Editing a nanobody against uracil-DNA glycosylase

A lone phenylalanine stands out among the leucines, isoleucines and polar side chains of a mostly helical patch on uracil-DNA glycosylase from Pseudomonadota, an enzyme that removes uracil from DNA. This patch is the site for a 124-residue nanobody. All structures here are computer models, and every effect on binding is predicted from them, not measured.

Target sequence: MNINNIHPSWKSFFDSQIELAYFDSLVSKIDNARSSTTVYPPEDMVFSAFKLTPLTEIKVVILGQDPYYNEGQAHGLAFSVQHGVALPPSLKNIFTELKNSVDNFQIPSHGCLESWAKQGVMLLNDVLTVEQGKPNSHKNWGWEIFTTNAISQINFSCQNVVFLLWGGNAKTKSKLIDKSKHLILESPHPSPLSAYRGFFGCNHFTKANNYLISHGMSPILWELK

Starting nanobody: QVQLVESGGGLVQAGGSLRLSCAASRRTFNIYAVAWFRQAPGKEREFVAKIIPLSGITTYGDSVKGRFTISRDKGKNTVYLQMDSLKPEDTAVYYCAASANLLAGGDPDEYDYWGQGTQVTVSS

A model of the two together, with the target as the first chain:
């Protein structure tokens, strides 16, 4: 597993994790899985969120669950799919909420969210690998500890970050976040099963930008080209 | 290679107070969640309180809420358990434990490192 393909601002955090017993166990399980099954995303894309979003530049955190499990979809950013790939249902609903709440947002022809990541949107899945065709197949291998510790690092090192916590699992992460330092926005998950229960109309993208502006930061340009 | 050293146990009358200390390295407090557990004779280990020392965020077991306070002295690399309004039912060996999982709950199996324990005895 390639831990060197990350932005330098994350180096100290990664160094602290690779020394821990849970991480040794996690790496062993993933290496074994790749030798016997197909694992997504590809090894060089597992840490794309940490490559594209410097720790020192985080403005917004969006938490996902685990990677998409079909070939060509996952590239290491929560909710994002590579160019030329059909939009998954939750991402369609995210774009619908953006269309309805962000002026001049046009539904894009692709679902690659790298431009958000490069602007300081940390698109972090709770679990960073998955077996082909088997959602949640790498759950409880240790990724949740790694990503929990990453969220704790963001809480400690950053100021005035907006955390978008969609759905019950994401909402449990609020226990890691100092509400006096950061903004937490909660809603149901954008999945078709829950989006109409309050994700639609949540205005999280507008609320995030209002918060950033009020603290002297540039807003996120949510439009994709 | 995490080492946790408890101190401050002893004999105290019901209604009294006691403060337990858990000393560890600065590195431990920057990376791990730290919790107190207790074990009365013939019983399972029971979760008492947890702190994430880096952030100061705390969690309490139902039986001790409002009576016990967990805190950290950043300058001394020490976690404290302040125990007030003590009852005979609080009599136990108190253990300091650490977990790399900052969301670890009340299950002892989630904690990777344990101190030797310190006895607390509350007389009626």
């Amino acid at each position: 597993m390639n831990i060197n393909n990350i932005h330098p601002s994350w180096k100290s955090f990664f160094d602290s994790q690779i020394e821990l017993a849970y991480f040794d166990s996690l790496v062993s399980k993933i290496d074994n899985a790749r030798s016997s099954t197909t694992v997504y995303p590809p090894e060089d894309m597992v840490f794309s969120a940490f490559k594209l979003t410097p720790l020192t530049e985080i403005k917004v955190v969006i938490l996902g669950q685990d990677p998409y499990y079909n070939e060509g979809q996952a590239h290491g950013l929560a909710f994002s799919v590579q160019h030329g790939v059909a939009l998954p249902p939750s991402l369609k609903n995210i774009f619908t909420e953006l269309k309805n709440s962000v002026d001049n947002f046009q539904i894009p022809s692709h679902g690659c969210l790298e431009s958000w990541a490069k602007q300081g949107v940390m698109l972090l899945n709770d679990v960073l690998t998955v077996e082909q065709g088997k959602p949640n197949s790498h759950k409880n291998w240790g990724w949740e500890i790694f990503t929990t510790n990453a969220i704790s690092q963001i809480n400690f090192s950053c100021q005035n970050v907006v955390f978008l916590l969609w759905g019950g699992n994401a909402k449990t992460k609020s226990k890691l976040i100092d509400k006096s330092k950061h903004l937490i926005l909660e809603s149901p998950h954008p999945s078709p099963l829950s989006a109409y229960r309050g994700f639609f109309g949540c205005n999280h993208f507008t609320k995030a930008n209002n918060y950033l502006i009020s603290h002297g930061m540039s807003p996120i340009l949510w439009e994709l080209k | 290679q995490v080492q946790l050293v408890e101190s401050g146990g002893g004999l105290v009358q019901a209604g009294g107070s006691l403060r337990l200390s858990c000393a560890a390295s600065r590195r431990t407090f920057n990376i791990y969640a730290v919790a107190w557990f207790r074990q009365a004779p013939g019983k399972e280990r029971e979760f008492v309180a947890k702190i994430i020392p880096l952030s100061g965020i705390t969690t309490y077991g139902d039986s001790v809420k409002g009576r016990f306070t967990i805190s950290r002295d950043k300058g001394k690399n020490t976690v404290y358990l302040q125990m007030d309004s003590l009852k005979p039912e609080d009599t136990a060996v108190y253990y300091c434990a650490a977990s790399a999982n900052l969301l670890a709950g009340g299950d002892p199996d989630e904690y990777d490192y344990w101190g030797q324990g310190t006895q607390v005895t509350v007389s009626s």

Numbering runs sequentially along each chain and follows no antibody scheme. In the starting model, the nanobody's CDR1 loop pairs R27 with the target's E19 and lays I31 and Y32 against the target's L20. From CDR2, L54 meets the target's F156, and I57 its K175 and L176. From CDR3, A100, N101, L102 and L103 reach the target's I145, T148, N149 and L176.

Each round edits the nanobody and compares the result with the parent, the leading design at that point.

1. How does I31G/A33S change binding to the target? It is predicted to erode binding severely. In the parent, I31 of CDR1 rests against the target's L20, while A33 has no consistent contact. The variant cannot be placed on the target with confidence, so its contacts are unknown. Glycine removes the hydrophobic side chain that meets L20 and makes the backbone more flexible. Either could be costly, but the paired edit leaves the share of A33S open.

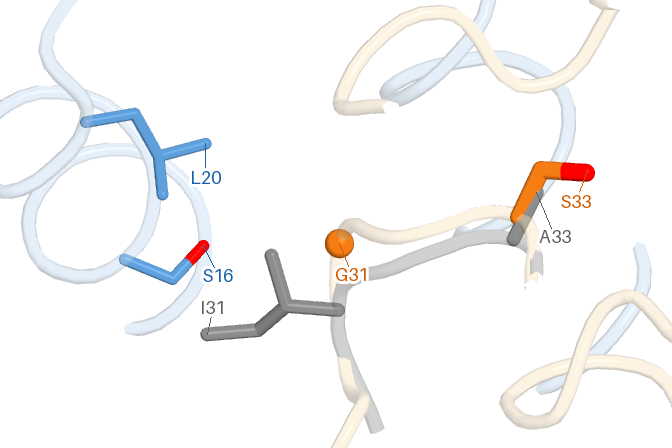
Close-up of I31G/A33S with the target's S16 and L20, showing old side chains in gray, new ones in orange and target residues in blue. Dashes in these pictures mark polar contacts in a single prediction; the text counts only contacts that most of the models share.

2. After L103V, how well does this nanobody bind? Probably far less well than before. L103 in CDR3 lies against the target's T148 and L176, and with valine the model finds no dependable binding arrangement. Valine is still hydrophobic, but it is a carbon shorter and branches right beside the backbone. The likely lesson is that this spot needs leucine's reach and shape as well as its nonpolar character.

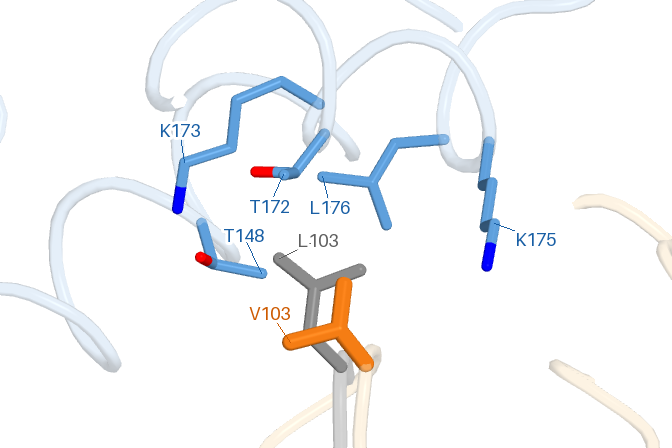
Close-up of L103V with the target's T148, T172, K173, K175 and L176.

3. Is binding impaired by F29L/N30D? No, it is predicted to be preserved. Neither CDR1 position holds a regular contact with the target, before or after. Elsewhere, the nanobody's I57 gains the target's I177, while R27 loses its salt bridge to the target's E19. These shifts may offset each other, or neither may count for much. With no clear gain, the parent stays.

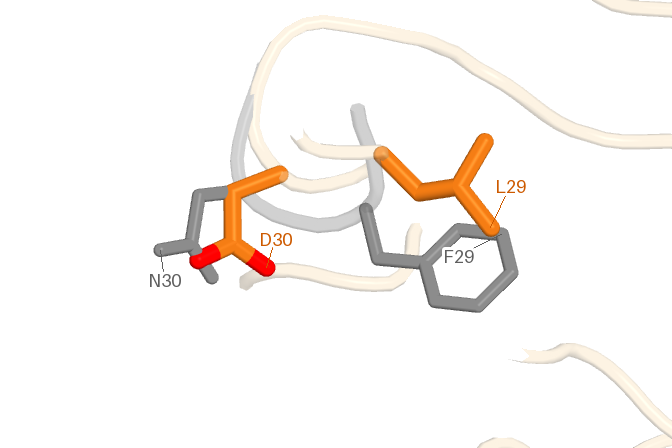
Close-up of F29L/N30D, with no target residue near enough to be drawn.

4. If the nanobody differs from the parent only by P53G, how does its affinity compare? Predicted affinity is roughly unchanged. This CDR2 position makes no lasting contact with the target as proline or as glycine. The edit trades the most constrained backbone for the most flexible one, right beside the nanobody's L54, and in this parent the loop seems to tolerate that. It is not carried forward.

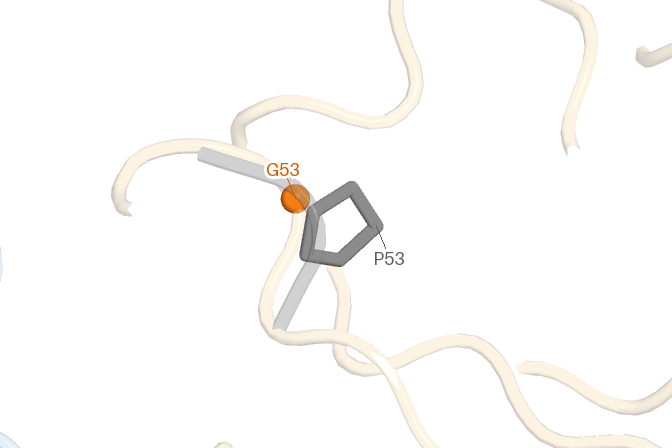
Close-up of P53G, with no target residue in drawing range.

5. What does R27Y do to binding? It is predicted to erode it. R27 in CDR1 forms a salt bridge with the target's E19, and the tyrosine variant has no reliable placement. Tyrosine can donate a hydrogen bond but offers no positive charge to a glutamate, which may explain the decline. Round 3 loses the same bridge at no evident cost, however, so arginine's length and flexibility may matter too.

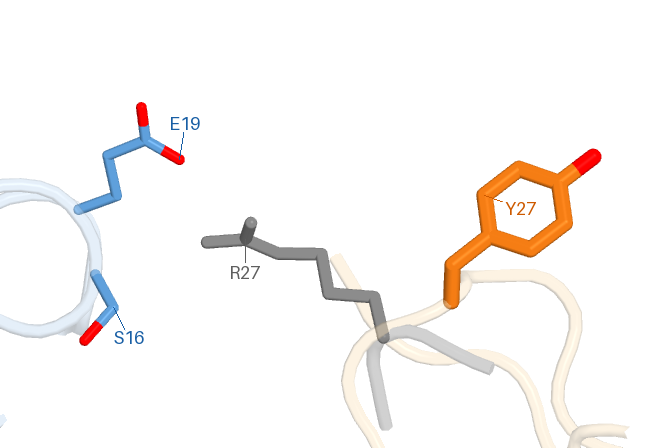
Close-up of R27Y with the target's S16 and E19.

6. With F29L/N101W in place, how well does the nanobody bind? Probably much less well than the parent. F29 in CDR1 has no consistent target contact, while N101 in CDR3 sits against the target's I145. The variant's position on the target is too uncertain to read new contacts. Since F29L is tolerated alongside N30D in round 3, suspicion falls on tryptophan, whose broad double ring may fit poorly here. Neither edit is tested alone, so this remains an inference.

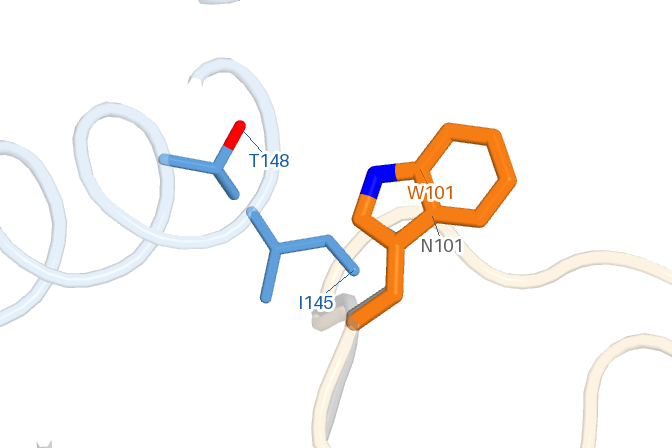
Close-up of N101W with the target's I145 and T148.

7. Does N101Y impair binding? Not at all; it is predicted to enhance it greatly. Where asparagine meets only the target's I145, tyrosine lies against both I145 and T148, and the nanobody's I57 also picks up the target's I177. An aromatic ring plausibly covers the isoleucine and the threonine's methyl group better than a small polar amide does, while its hydroxyl can stay exposed to water. Set beside round 6, this suggests that ring size and shape matter. The N101Y design becomes the parent.

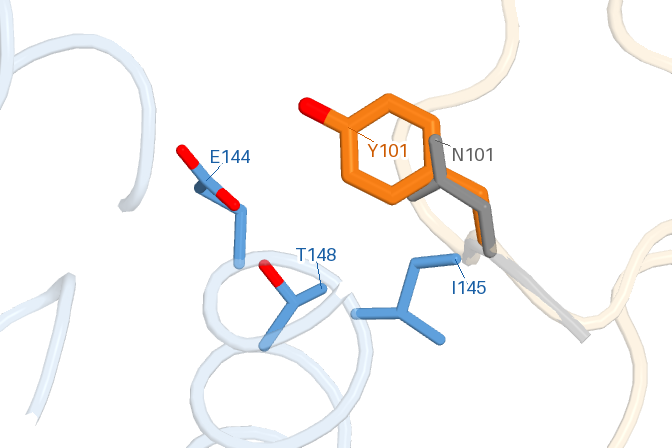
Close-up of N101Y with the target's E144, I145 and T148.

8. Imagine the parent with I31V as its only edit: how would its affinity compare? Predicted affinity is higher. In this parent, I31 of CDR1 presses against the target's S16 and L20, whereas valine only brushes S16, Q17, L20 and N149. These lighter, more scattered contacts do not obviously explain the gain. One reading, consistent with the glycine variant in round 1, is that a compact hydrophobic side chain lets the loop settle while still offering L20 a partner. I31V joins N101Y in the parent.

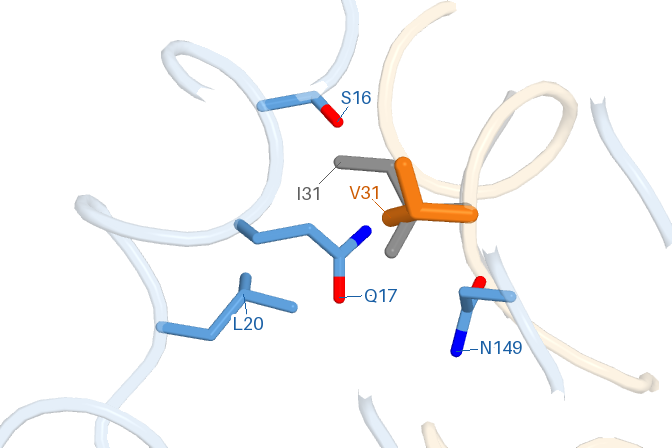
Close-up of I31V with the target's S16, Q17, L20 and N149.

9. How does P53G change binding in this parent? It weakens predicted binding. As in round 4, neither proline nor glycine at this CDR2 position engages the target consistently, so the contacts offer no explanation. The same edit now sits alongside V31 and Y101, which suggests that the effect of loosening this loop depends on the rest of the nanobody. The parent keeps its proline.

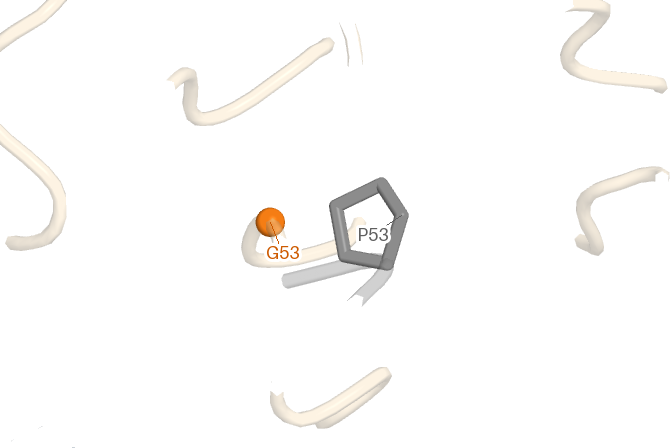
Close-up of P53G, with no target residue close enough to appear.

10. After N30D alone, how well does the nanobody bind? Probably about as well as before. Aspartate is nearly the same shape as asparagine but adds a negative charge, and neither has a steady partner on the target from this CDR1 position. A charge that meets no target residue plausibly has little to gain or lose. The parent is unchanged.

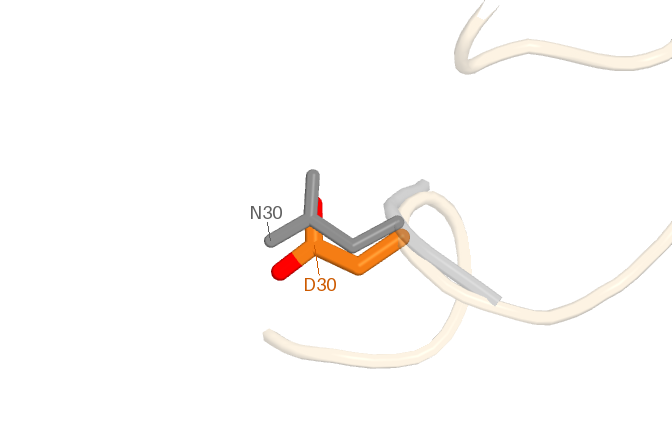
Close-up of N30D, with no target residue near enough to be shown.

11. Is binding impaired by R27Y/Y32S? Yes, it is predicted to be badly impaired. In the parent's CDR1, R27 both leans on the target's E19 and forms a salt bridge with it, and Y32 rests on the target's L20. The variant yields no trustworthy complex. The edits remove a positive charge opposite an acid and a ring beside a leucine. The drop is larger than for R27Y alone in round 5, hinting that Y32S adds harm, though the parents differ.

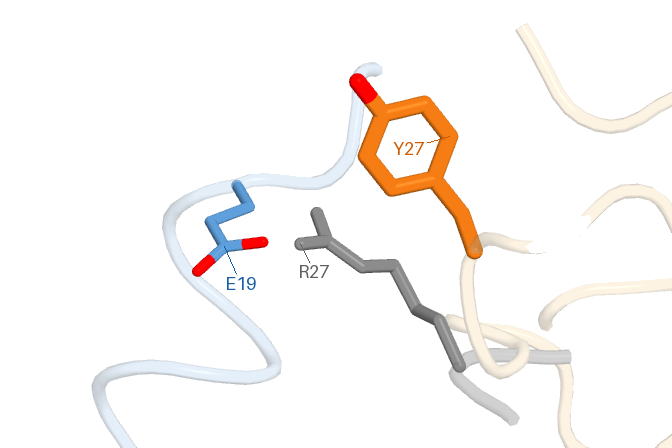
Close-up of R27Y with the target's E19, the variant laid onto the earlier design's pose.

12. Suppose S55L is the only difference from the parent: how does affinity compare? Predicted affinity is far lower. S55 in CDR2 just grazes the target's N155, and with leucine the model cannot settle on a placement. Such a light contact need not mean spare room. A larger nonpolar side chain may crowd the polar asparagine or disturb the loop that carries the nanobody's L54 and I57.

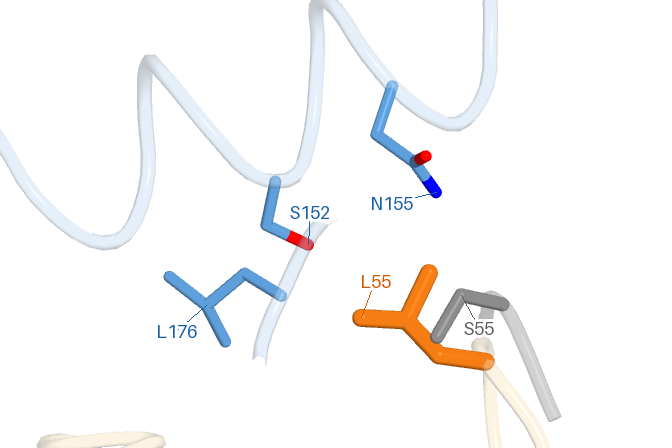
Close-up of S55L with the target's S152, N155 and L176.

13. Briefly, what does L54T/L102S do to binding? It is predicted to erode it sharply. In the parent, L54 of CDR2 nestles against the target's F156, and L102 of CDR3 against its T148 and N149. No convincing complex emerges for the variant. Both edits swap leucine for a smaller, hydroxyl-bearing residue, which probably leaves less nonpolar surface to bury against the target's helix. The loss cannot be divided between them.

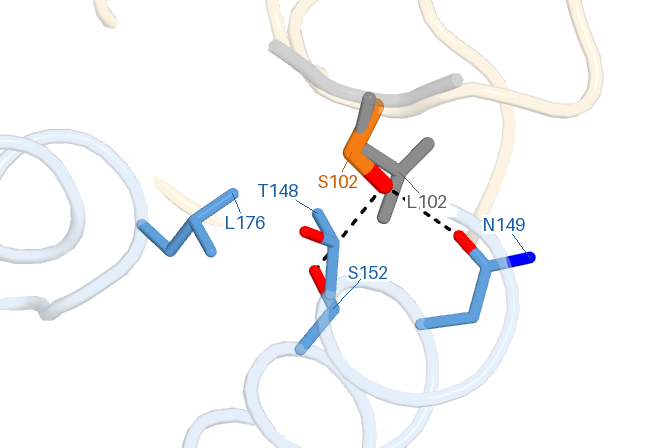
Close-up of L102S with the target's T148, N149, S152 and L176.

14. After N30D/P53G, how well does the nanobody bind? Probably better than before. Neither position, one in CDR1 and one in CDR2, makes a regular target contact before or after. Elsewhere, the nanobody's L54 gains the target's Q153, while Y32 eases away from the target's L20. On this same parent, N30D alone is predicted to be neutral and P53G alone harmful, so the gain belongs to the pair. The loops may readjust together, but the contacts do not show why both edits are needed. Both are carried into the parent.

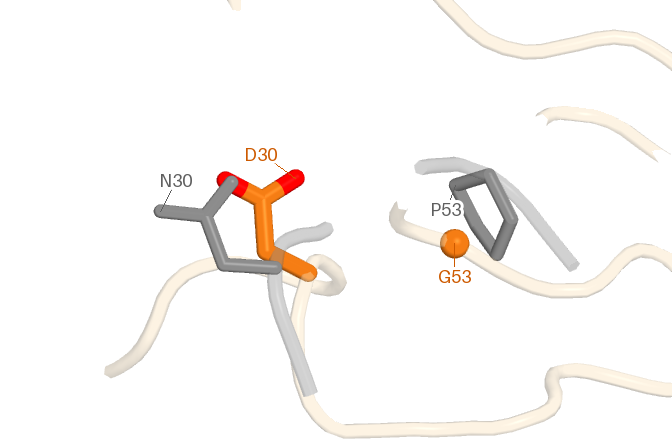
Close-up of N30D/P53G, with no target residue lying close enough to draw.

15. Does Y32S impair binding? Yes, heavily, according to the prediction. Y32 in CDR1 now only skims the target's L20, yet the serine variant cannot be positioned with any confidence. So faint a contact hardly accounts for the drop. The ring may instead support the nanobody's own loops, a job serine is too small to do, which would also fit round 11. The parent keeps its tyrosine.

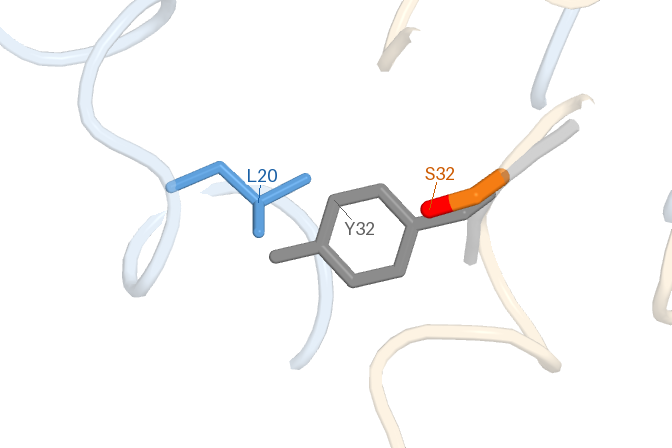
Close-up of Y32S with the target's L20.

The best design overall comes from round 14 and carries N30D/I31V/P53G/N101Y. It is predicted to bind far better than the starting nanobody, and its interface is modelled with confidence.

Final nanobody: QVQLVESGGGLVQAGGSLRLSCAASRRTFDVYAVAWFRQAPGKEREFVAKIIGLSGITTYGDSVKGRFTISRDKGKNTVYLQMDSLKPEDTAVYYCAASAYLLAGGDPDEYDYWGQGTQVTVSS

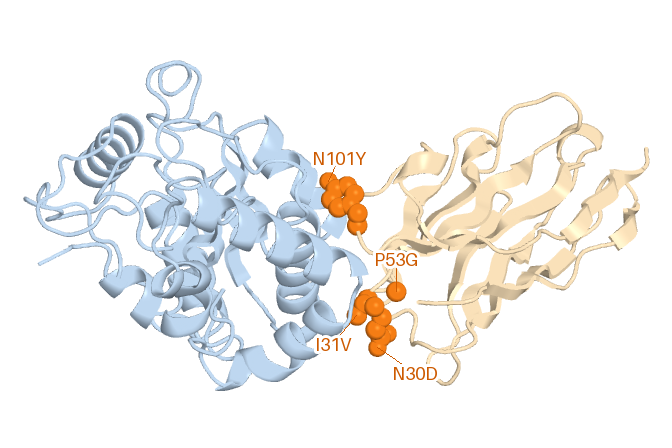
The whole final complex, with the target in pale blue, the nanobody in pale orange and the side chains that differ from the start as orange spheres.

What does this target want from a binder? The predictions favor hydrophobic side chains of well-matched size along its helices. In CDR3, that means tyrosine at 101, which in the final model meets the target's E144 and I145, and leucine at 103 against its T148, K175 and L176. Between them, L102 covers the target's N149, which also forms a hydrogen bond with the backbone of A100. In CDR2, L54 lies on the target's Q153 and F156, I52 on its L176, and I57 on its L176 and I177, though the two isoleucines are never edited. In CDR1, the models favor arginine at 27 opposite the target's E19, valine at 31 against its L20, and tyrosine at 32 despite its faint contact.

The predictions argue against shortening L103, putting leucine in place of the small polar S55, or replacing R27 with tyrosine or Y32 with serine. Glycine at 31, tryptophan at 101 and small polar residues at 54 and 102 also look unfavorable, though each appears only in a paired edit. Positions away from the target still count: in the improved design, glycine at 53 is favored only together with aspartate at 30.